A helical minibinder against a Methanolacinia plasmid stabilization protein

The starting design is a 69-residue minibinder that lays its second and third helices against the target, a plasmid stabilization system protein from Methanolacinia. All structures and outcomes here are computed predictions, not experimental measurements.

Target sequence: MNNIFSLVYGTDFKLKLKKICRNDKRFCNQIENKIVLIQENPKSGKAMKSVLKGTRRIHAGHYAIFYGIDYETRKIILMNIGHYDRLYTKK

Starting design: MIEAVKRELRRQYGERPKGALGPVDDIAPLVKRYAAEKGKVTEEDERLLIEEFIEIQEDFEAELAAEAQ

Computed backbone of the complex, before any changes:
Amino acid sequence: MNNIFSLVYGTDFKLKLKKICRNDKRFCNQIENKIVLIQENPKSGKAMKSVLKGTRRIHAGHYAIFYGIDYETRKIILMNIGHYDRLYTKK
Amino acid sequence: MIEAVKRELRRQYGERPKGALGPVDDIAPLVKRYAAEKGKVTEEDERLLIEEFIEIQEDFEAELAAEAQ
């Protein structure tokens, strides 16, 4: 019985990962390490609510990985990568 | 719809250069998929999305602050 989830790379995720890995190897490695973590423990990311329900997020440096879990097919769907800008905050 | 969310977040938190409140543009494809599946995005859906983006921003900033410790 296979307990490890396989990976599906969404189009947006793949394109953004390619750009990040070309331009910033440090964050590329952090993202790849987090993908392994998600594969080993799919629920490690924080579940999103409301309109985004059914997706999860986990942070890798200045990036967030957005993914879903398909339990029937035992797949992790890597959907998108977000970038946080911390130049300005409410406070 | 995403532009309405950006406008409301900017109103609440002021003007910022780019990436004002985290990954709004980066989540846009997920929101578009939701809208396509539901057929309609309501005003309540927009309000809840704004609240979720605020929470995401706060969680991200808290995690970065904790990592700096």

On helix 2, binder P23, I27 and L30 gather around target F66, while binder D26 pairs with target K16. Helix 3 runs from the target loop spanning M48 to L52, past target K46 and R57, to target H59 and Y84, offering both acidic and nonpolar side chains. Each round alters the best design so far, and its substitutions are carried forward only if the prediction improves.

1. Y34V and L48V shorten binder side chains that rest on target V51 and S50, respectively. In their presence, predicted binding appears diminished. No reliable bound arrangement emerges, perhaps because the valines fall short of the target loop.

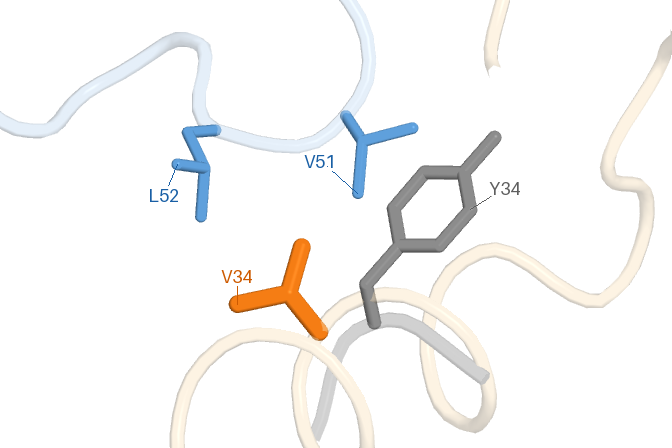
Y34V beside target V51 and L52, with the old side chain gray, the new one orange and target residues blue. The close-ups each come from a single predicted structure, whose polar contacts are dashed; the text goes by what most predictions agree on, which may be fewer bonds.

2. K18H replaces a lysine grazing target D85. D26H replaces the aspartate that pairs with target K16 and hydrogen-bonds with target N80 and H83. Relative to the best design so far, the pair is predicted to bind far worse. Its placement is uncertain, but losing the negative charge beside target K16 is a plausible cost.

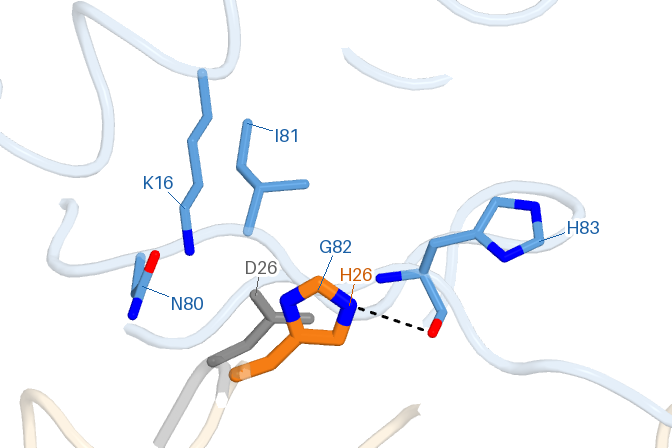
D26H with target K16 and N80 through H83.

3. Here G19Y and R33W are examined, at positions in faint contact with target D85 and M79. Computed binding is greatly diminished. The model cannot settle the complex, and two large rings may crowd the edges of the interface.

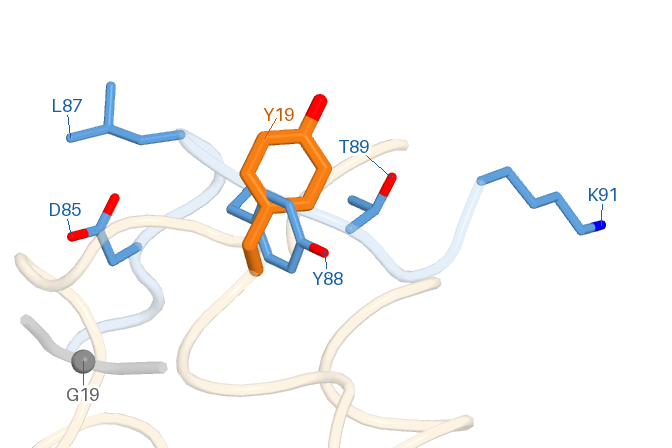
G19Y, overlaid on the earlier pose, near target D85 and Y88.

4. E52A removes a glutamate that lies against target M48, K49 and L52 and hydrogen-bonds to the K49 backbone. F60N removes a ring set among target H59, H62 and Y84. With both present, modelled binding appears much weaker. No dependable pose remains, and either loss could be responsible.

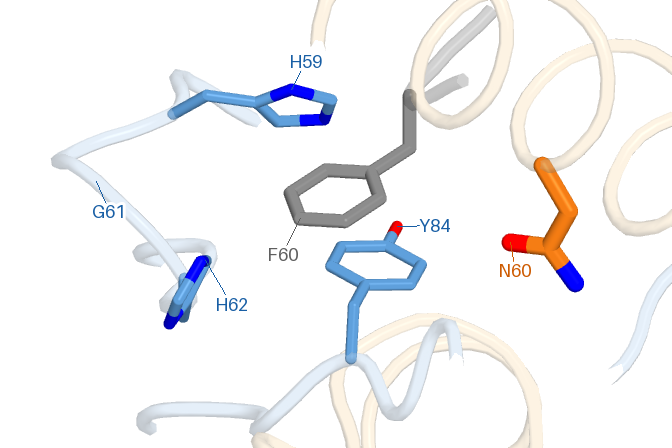
F60N, overlaid on the earlier pose, among target H59, H62 and Y84.

5. D59I replaces the salt-bridge partner of target K46 and R57, and L64N a leucine lying on target R86. The variant is expected to bind far worse than the best design so far. Its contacts are unresolved, although isoleucine would presumably leave the target's positive charges uncompensated.

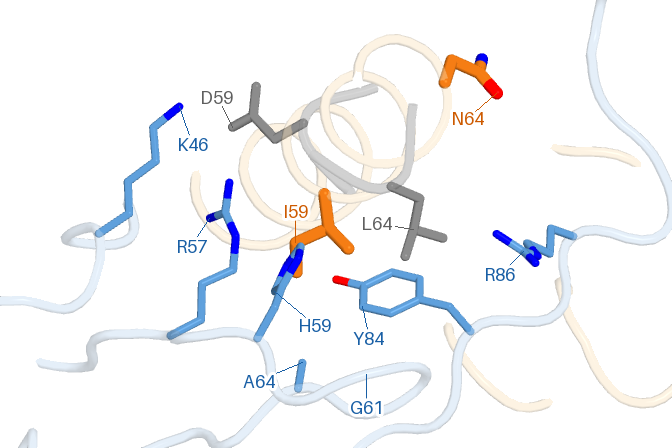
D59I and L64N, overlaid on the earlier pose, with target K46, R57 and R86.

6. This round examines E15V, at a loop residue brushing target Y88, and L48K, at the leucine on target S50. Predicted binding is diminished. The geometry is uncertain, but a lysine introduced near target K49 may meet repulsion.

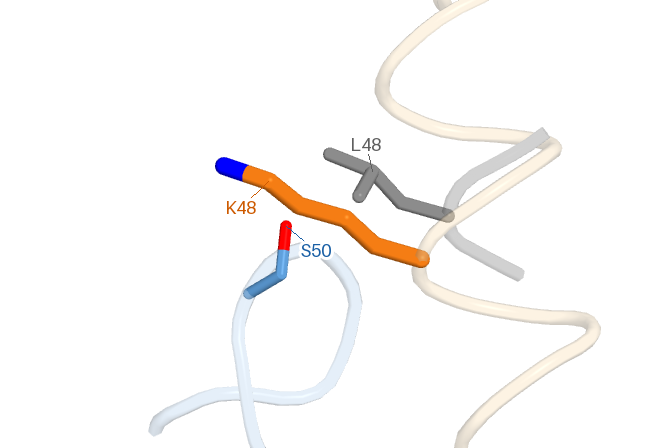
L48K beside target S50.

7. R16W and R33M replace two binder arginines, the first resting on target Y88 and the second just reaching target M79. In their presence, computed binding appears sharply diminished. There is no trustworthy structure from which to read a cause.

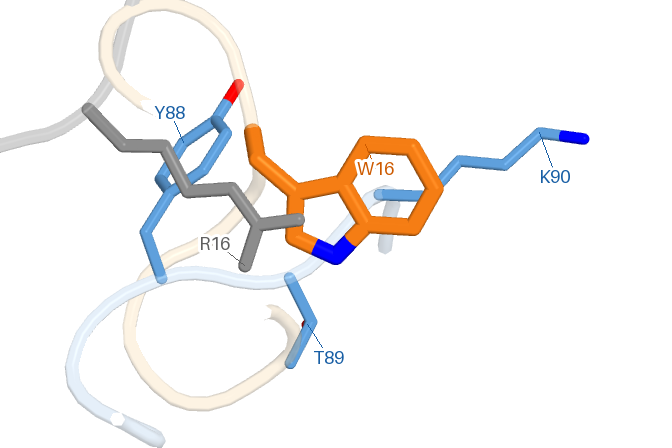
R16W, overlaid on the earlier pose, near target Y88, T89 and K90.

8. P23H changes a proline seated on target F66 and Y84, and E55W a glutamate paired with target K49. Relative to the best design so far, the variant is predicted to bind worse. It finds no clear position, and either a polar ring against target F66 or the lost charge pair could contribute.

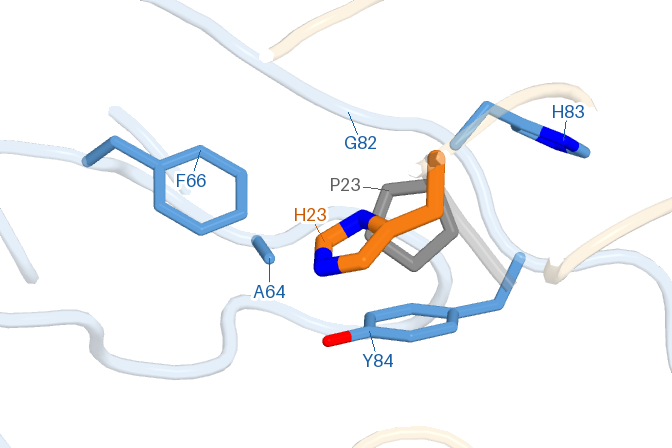
P23H among target F66, H83 and Y84.

9. Here P23H, again replacing the proline on target F66 and Y84, is examined with E15A, which trims the glutamate skimming target Y88. Modelled binding is diminished. The histidine lies on target H83 and Y84 but leaves F66, and the alanine has no lasting partner. Binder I56 gains target M48, while binder Y13 and R16 lose target K90 and Y88. Since both histidine variants fare worse, histidine probably suits this site poorly, though it is never tested alone.

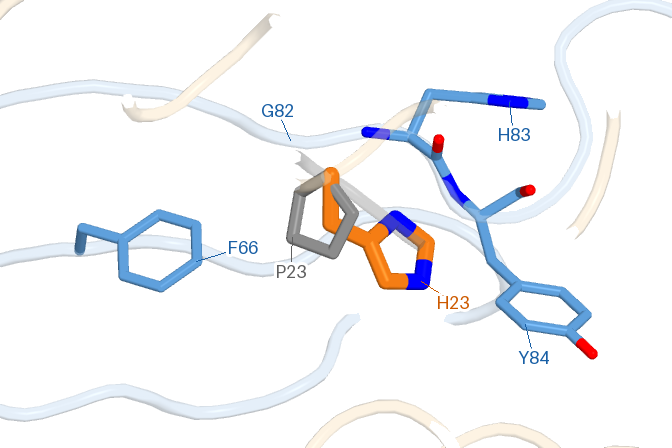
P23H with target F66, G82, H83 and Y84.

10. P29R alters a proline marginally touching target D12 and N80, and E52W the glutamate bonded to the target K49 backbone. In their presence, predicted binding appears greatly reduced. The complex is poorly defined. Tryptophan cannot accept a hydrogen bond as a carboxylate does, and it may be too bulky for this target loop.

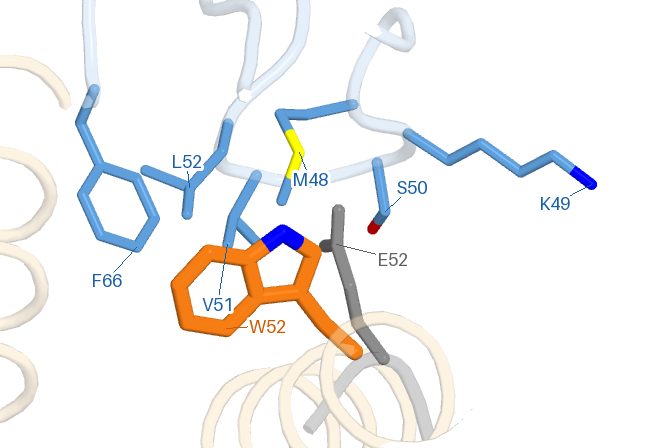
E52W beside target M48 through L52.

11. I27Y enlarges a residue lying on target L52 and F66, while D59N neutralizes the partner of target K46 and R57. This pair is expected to bind far worse than the best design so far. No firm contacts can be assigned. With round 5, the result suggests that binder position 59 needs its charge, although the tyrosine could also crowd the interface.

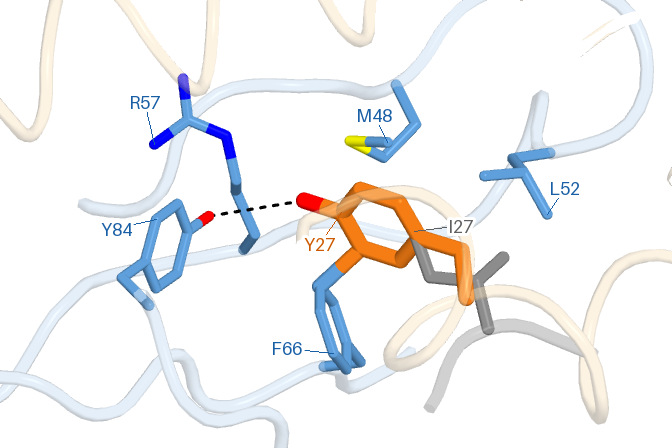
I27Y near target L52, R57 and F66.

12. Here G22F and L49Q are examined; the glycine grazes target H83, and the leucine covers target V51 and L52. Computed binding is diminished. The binder's placement is doubtful, but polar glutamine is probably a poorer cover for nonpolar side chains.

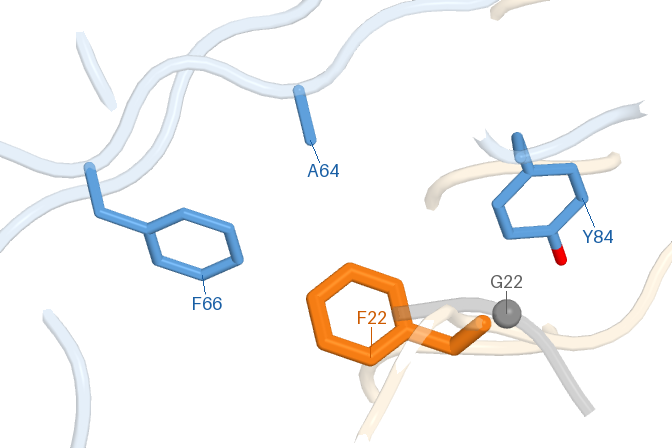
G22F with target A64, F66 and Y84.

13. E61Y replaces a glutamate in slight contact with target Y88, and E63R one that hydrogen-bonds to target H59. With these substitutions, modelled binding appears much diminished. No convincing pose results. Removing two acids and adding an arginine may sit badly with this basic target surface.

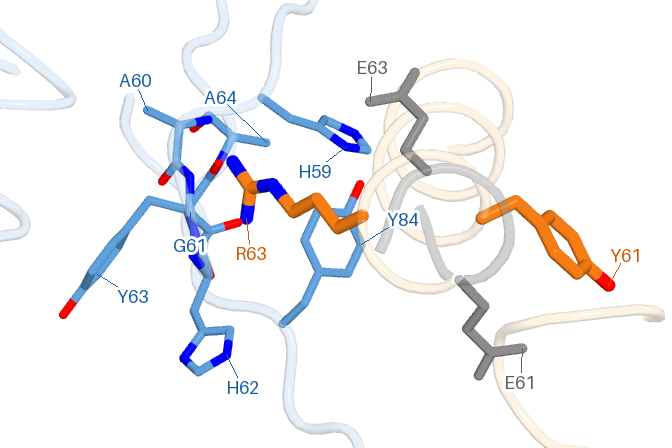
E61Y and E63R, overlaid on the earlier pose, near target H59, H62 and Y84.

14. G14A changes a loop glycine that skims target Y88, and E55S removes the acid paired with target K49. Relative to the best design so far, they are predicted to bind far worse. The contacts are unresolved. Round 8 removes the same acid with a smaller overall penalty, so strain in the binder loop may also contribute.

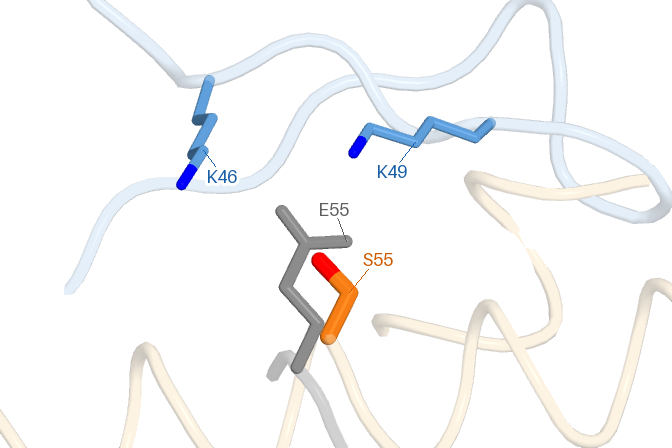
E55S, overlaid on the earlier pose, with target K46 and K49.

15. Here P23V replaces the proline on target F66 and Y84, and E52D shortens the glutamate against target M48, K49 and L52. Predicted binding is greatly enhanced, and both substitutions are carried forward. The valine keeps the aromatic contacts, adds target G82 and forms a hydrogen bond between its backbone and that of target H83. The aspartate releases target L52 but retains M48 and the bond to the K49 backbone. As the pose shifts, binder M1 reaches target V51, binder I27 meets target N80, and binder Y13 leaves target K90. Binder D26 trades its salt bridge to target K16 for a backbone hydrogen bond and loses its bond to target N80. Valine plausibly helps by staying nonpolar while supplying the backbone NH that proline lacks, but the two effects cannot be separated.

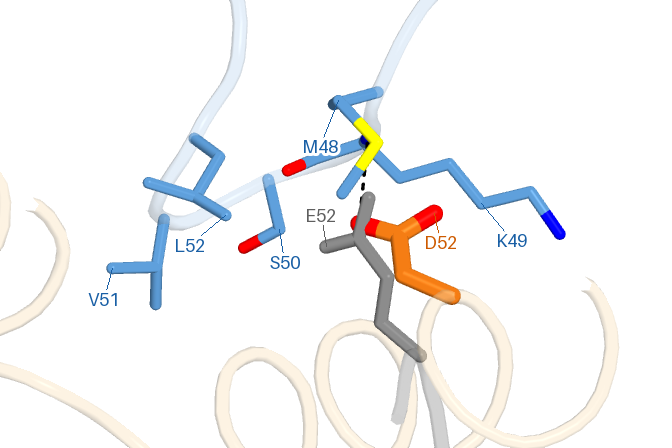
E52D beside target M48, K49 and L52.

16. A20F enlarges an alanine just touching target Y84, and Y34L replaces a tyrosine now spread over target V51, L52 and T55. In their presence, computed binding appears diminished. The phenylalanine finds no stable partner, the leucine holds only target L52, and binder M1 loses target V51. The added ring seems to bring nothing in return for the reduced packing.

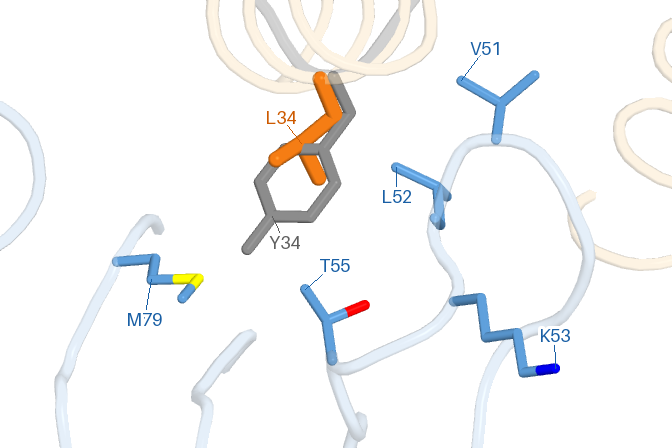
Y34L near target V51, L52 and T55.

17. E55R reverses a charge now paired with target K49 and R57, and I56K replaces an isoleucine set against target R57, F66 and Y84. The variant is expected to bind far worse than the best design so far. It cannot be placed reliably, and repulsion from the target's basic residues is a likely reason.

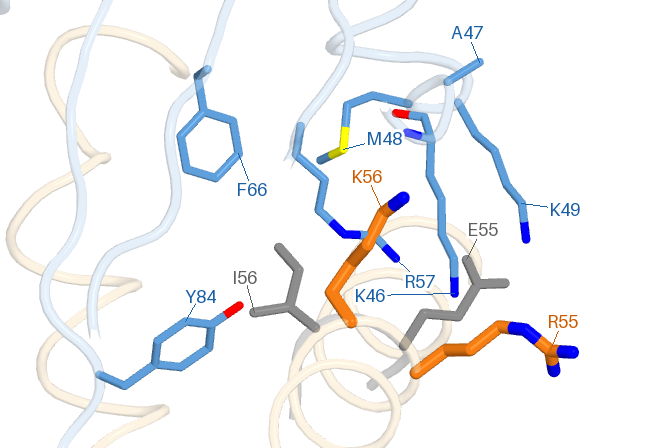
E55R and I56K, overlaid on the earlier pose, with target K49, R57 and F66.

18. Here Y34L, replacing the tyrosine on target V51, L52 and T55, is examined with Q57F, at a position without a consistent target contact. Modelled binding is greatly enhanced, and both substitutions are kept. The leucine again holds target L52, while the phenylalanine only brushes target Y84, which binder I56 releases. Binder K6 gains a hydrogen bond to the target K91 backbone, and target Y88 gains packing from binder K18 and a hydrogen bond from binder D25. Comparison with round 16 points to Q57F, or the absence of A20F, as the difference. The new ring's slight contact does not explain so large a gain, so the effect may be indirect.

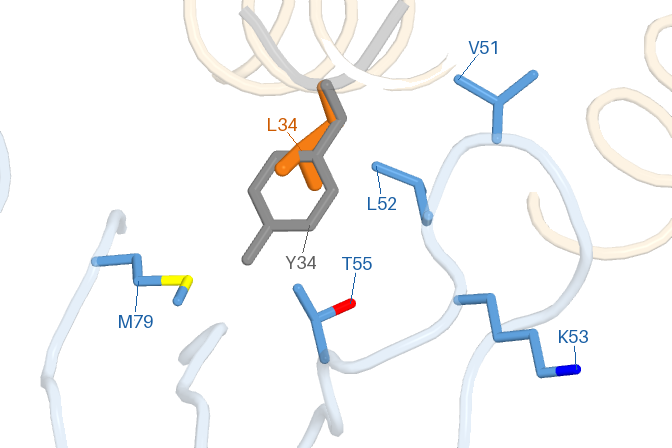
Y34L with target V51, L52, T55 and M79.

19. G22M adds a side chain where glycine lightly meets target H83 and Y88, and L48T replaces a leucine on target K49 and S50. In their presence, predicted binding appears greatly diminished. Threonine keeps the leucine's partners and methionine reaches target D85, but binder K18 and L21 lose target Y88, and binder K6 loses target K91. The methionine may displace the target's tail, although a cost from the threonine cannot be excluded.

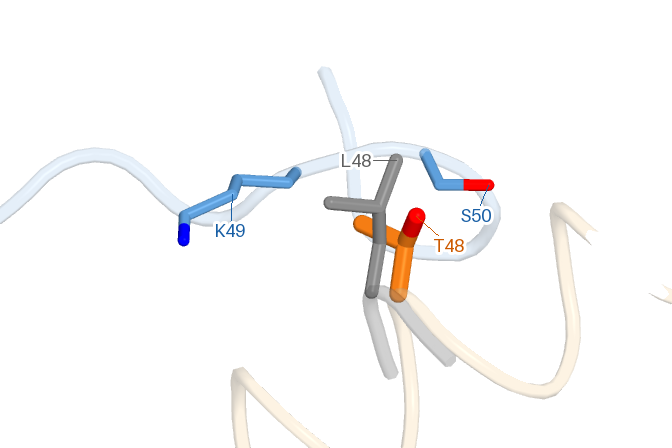
L48T beside target K49 and S50.

The best design overall comes from round 18. It carries P23V, Y34L, E52D and Q57F and is predicted to bind far better than the start, with a confidently modelled interface.

Final design: MIEAVKRELRRQYGERPKGALGVVDDIAPLVKRLAAEKGKVTEEDERLLIEDFIEIFEDFEAELAAEAQ

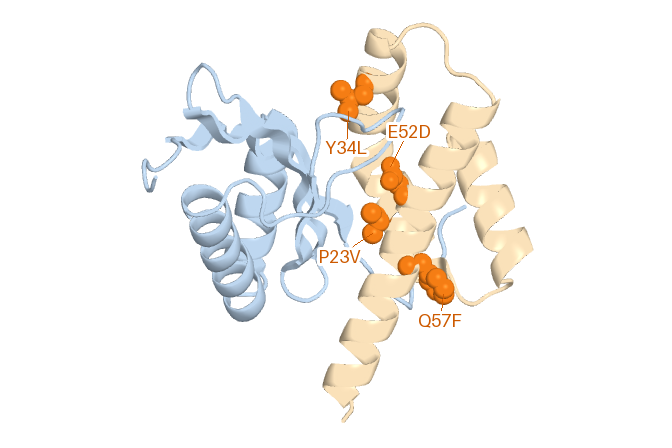
The final complex, with the target pale blue, the binder pale orange and the side chains changed by P23V, Y34L, E52D and Q57F as orange spheres.

The predictions favor a nonpolar center bordered by acids. Binder V23, I27, L30 and I56 surround target F66 with aliphatic side chains, binder V31, L34 and L49 cover target L52, and binder F60 sets an aromatic ring among target H59, H62 and Y84. At the border, binder E51, D52 and E55 pair with target K49, binder D59 with target K46 and R57, and binder E61 with target R86. Binder D26 and E63 hydrogen-bond to the target H83 backbone and to target H59, respectively. Contacts with the target's tail at Y88 and K91 also seem worth preserving.

Because the substitutions come in pairs, preferences at single positions remain inferences. The predictions favor a compact nonpolar residue at binder position 23, a short acid at 52 and the original leucine at 48. They disfavor removing interface acids, facing the target's basic patch with positive charge, or putting polar side chains in the nonpolar center. They also argue against bulk at binder glycines 19 and 22, where a faint contact need not mean room to spare.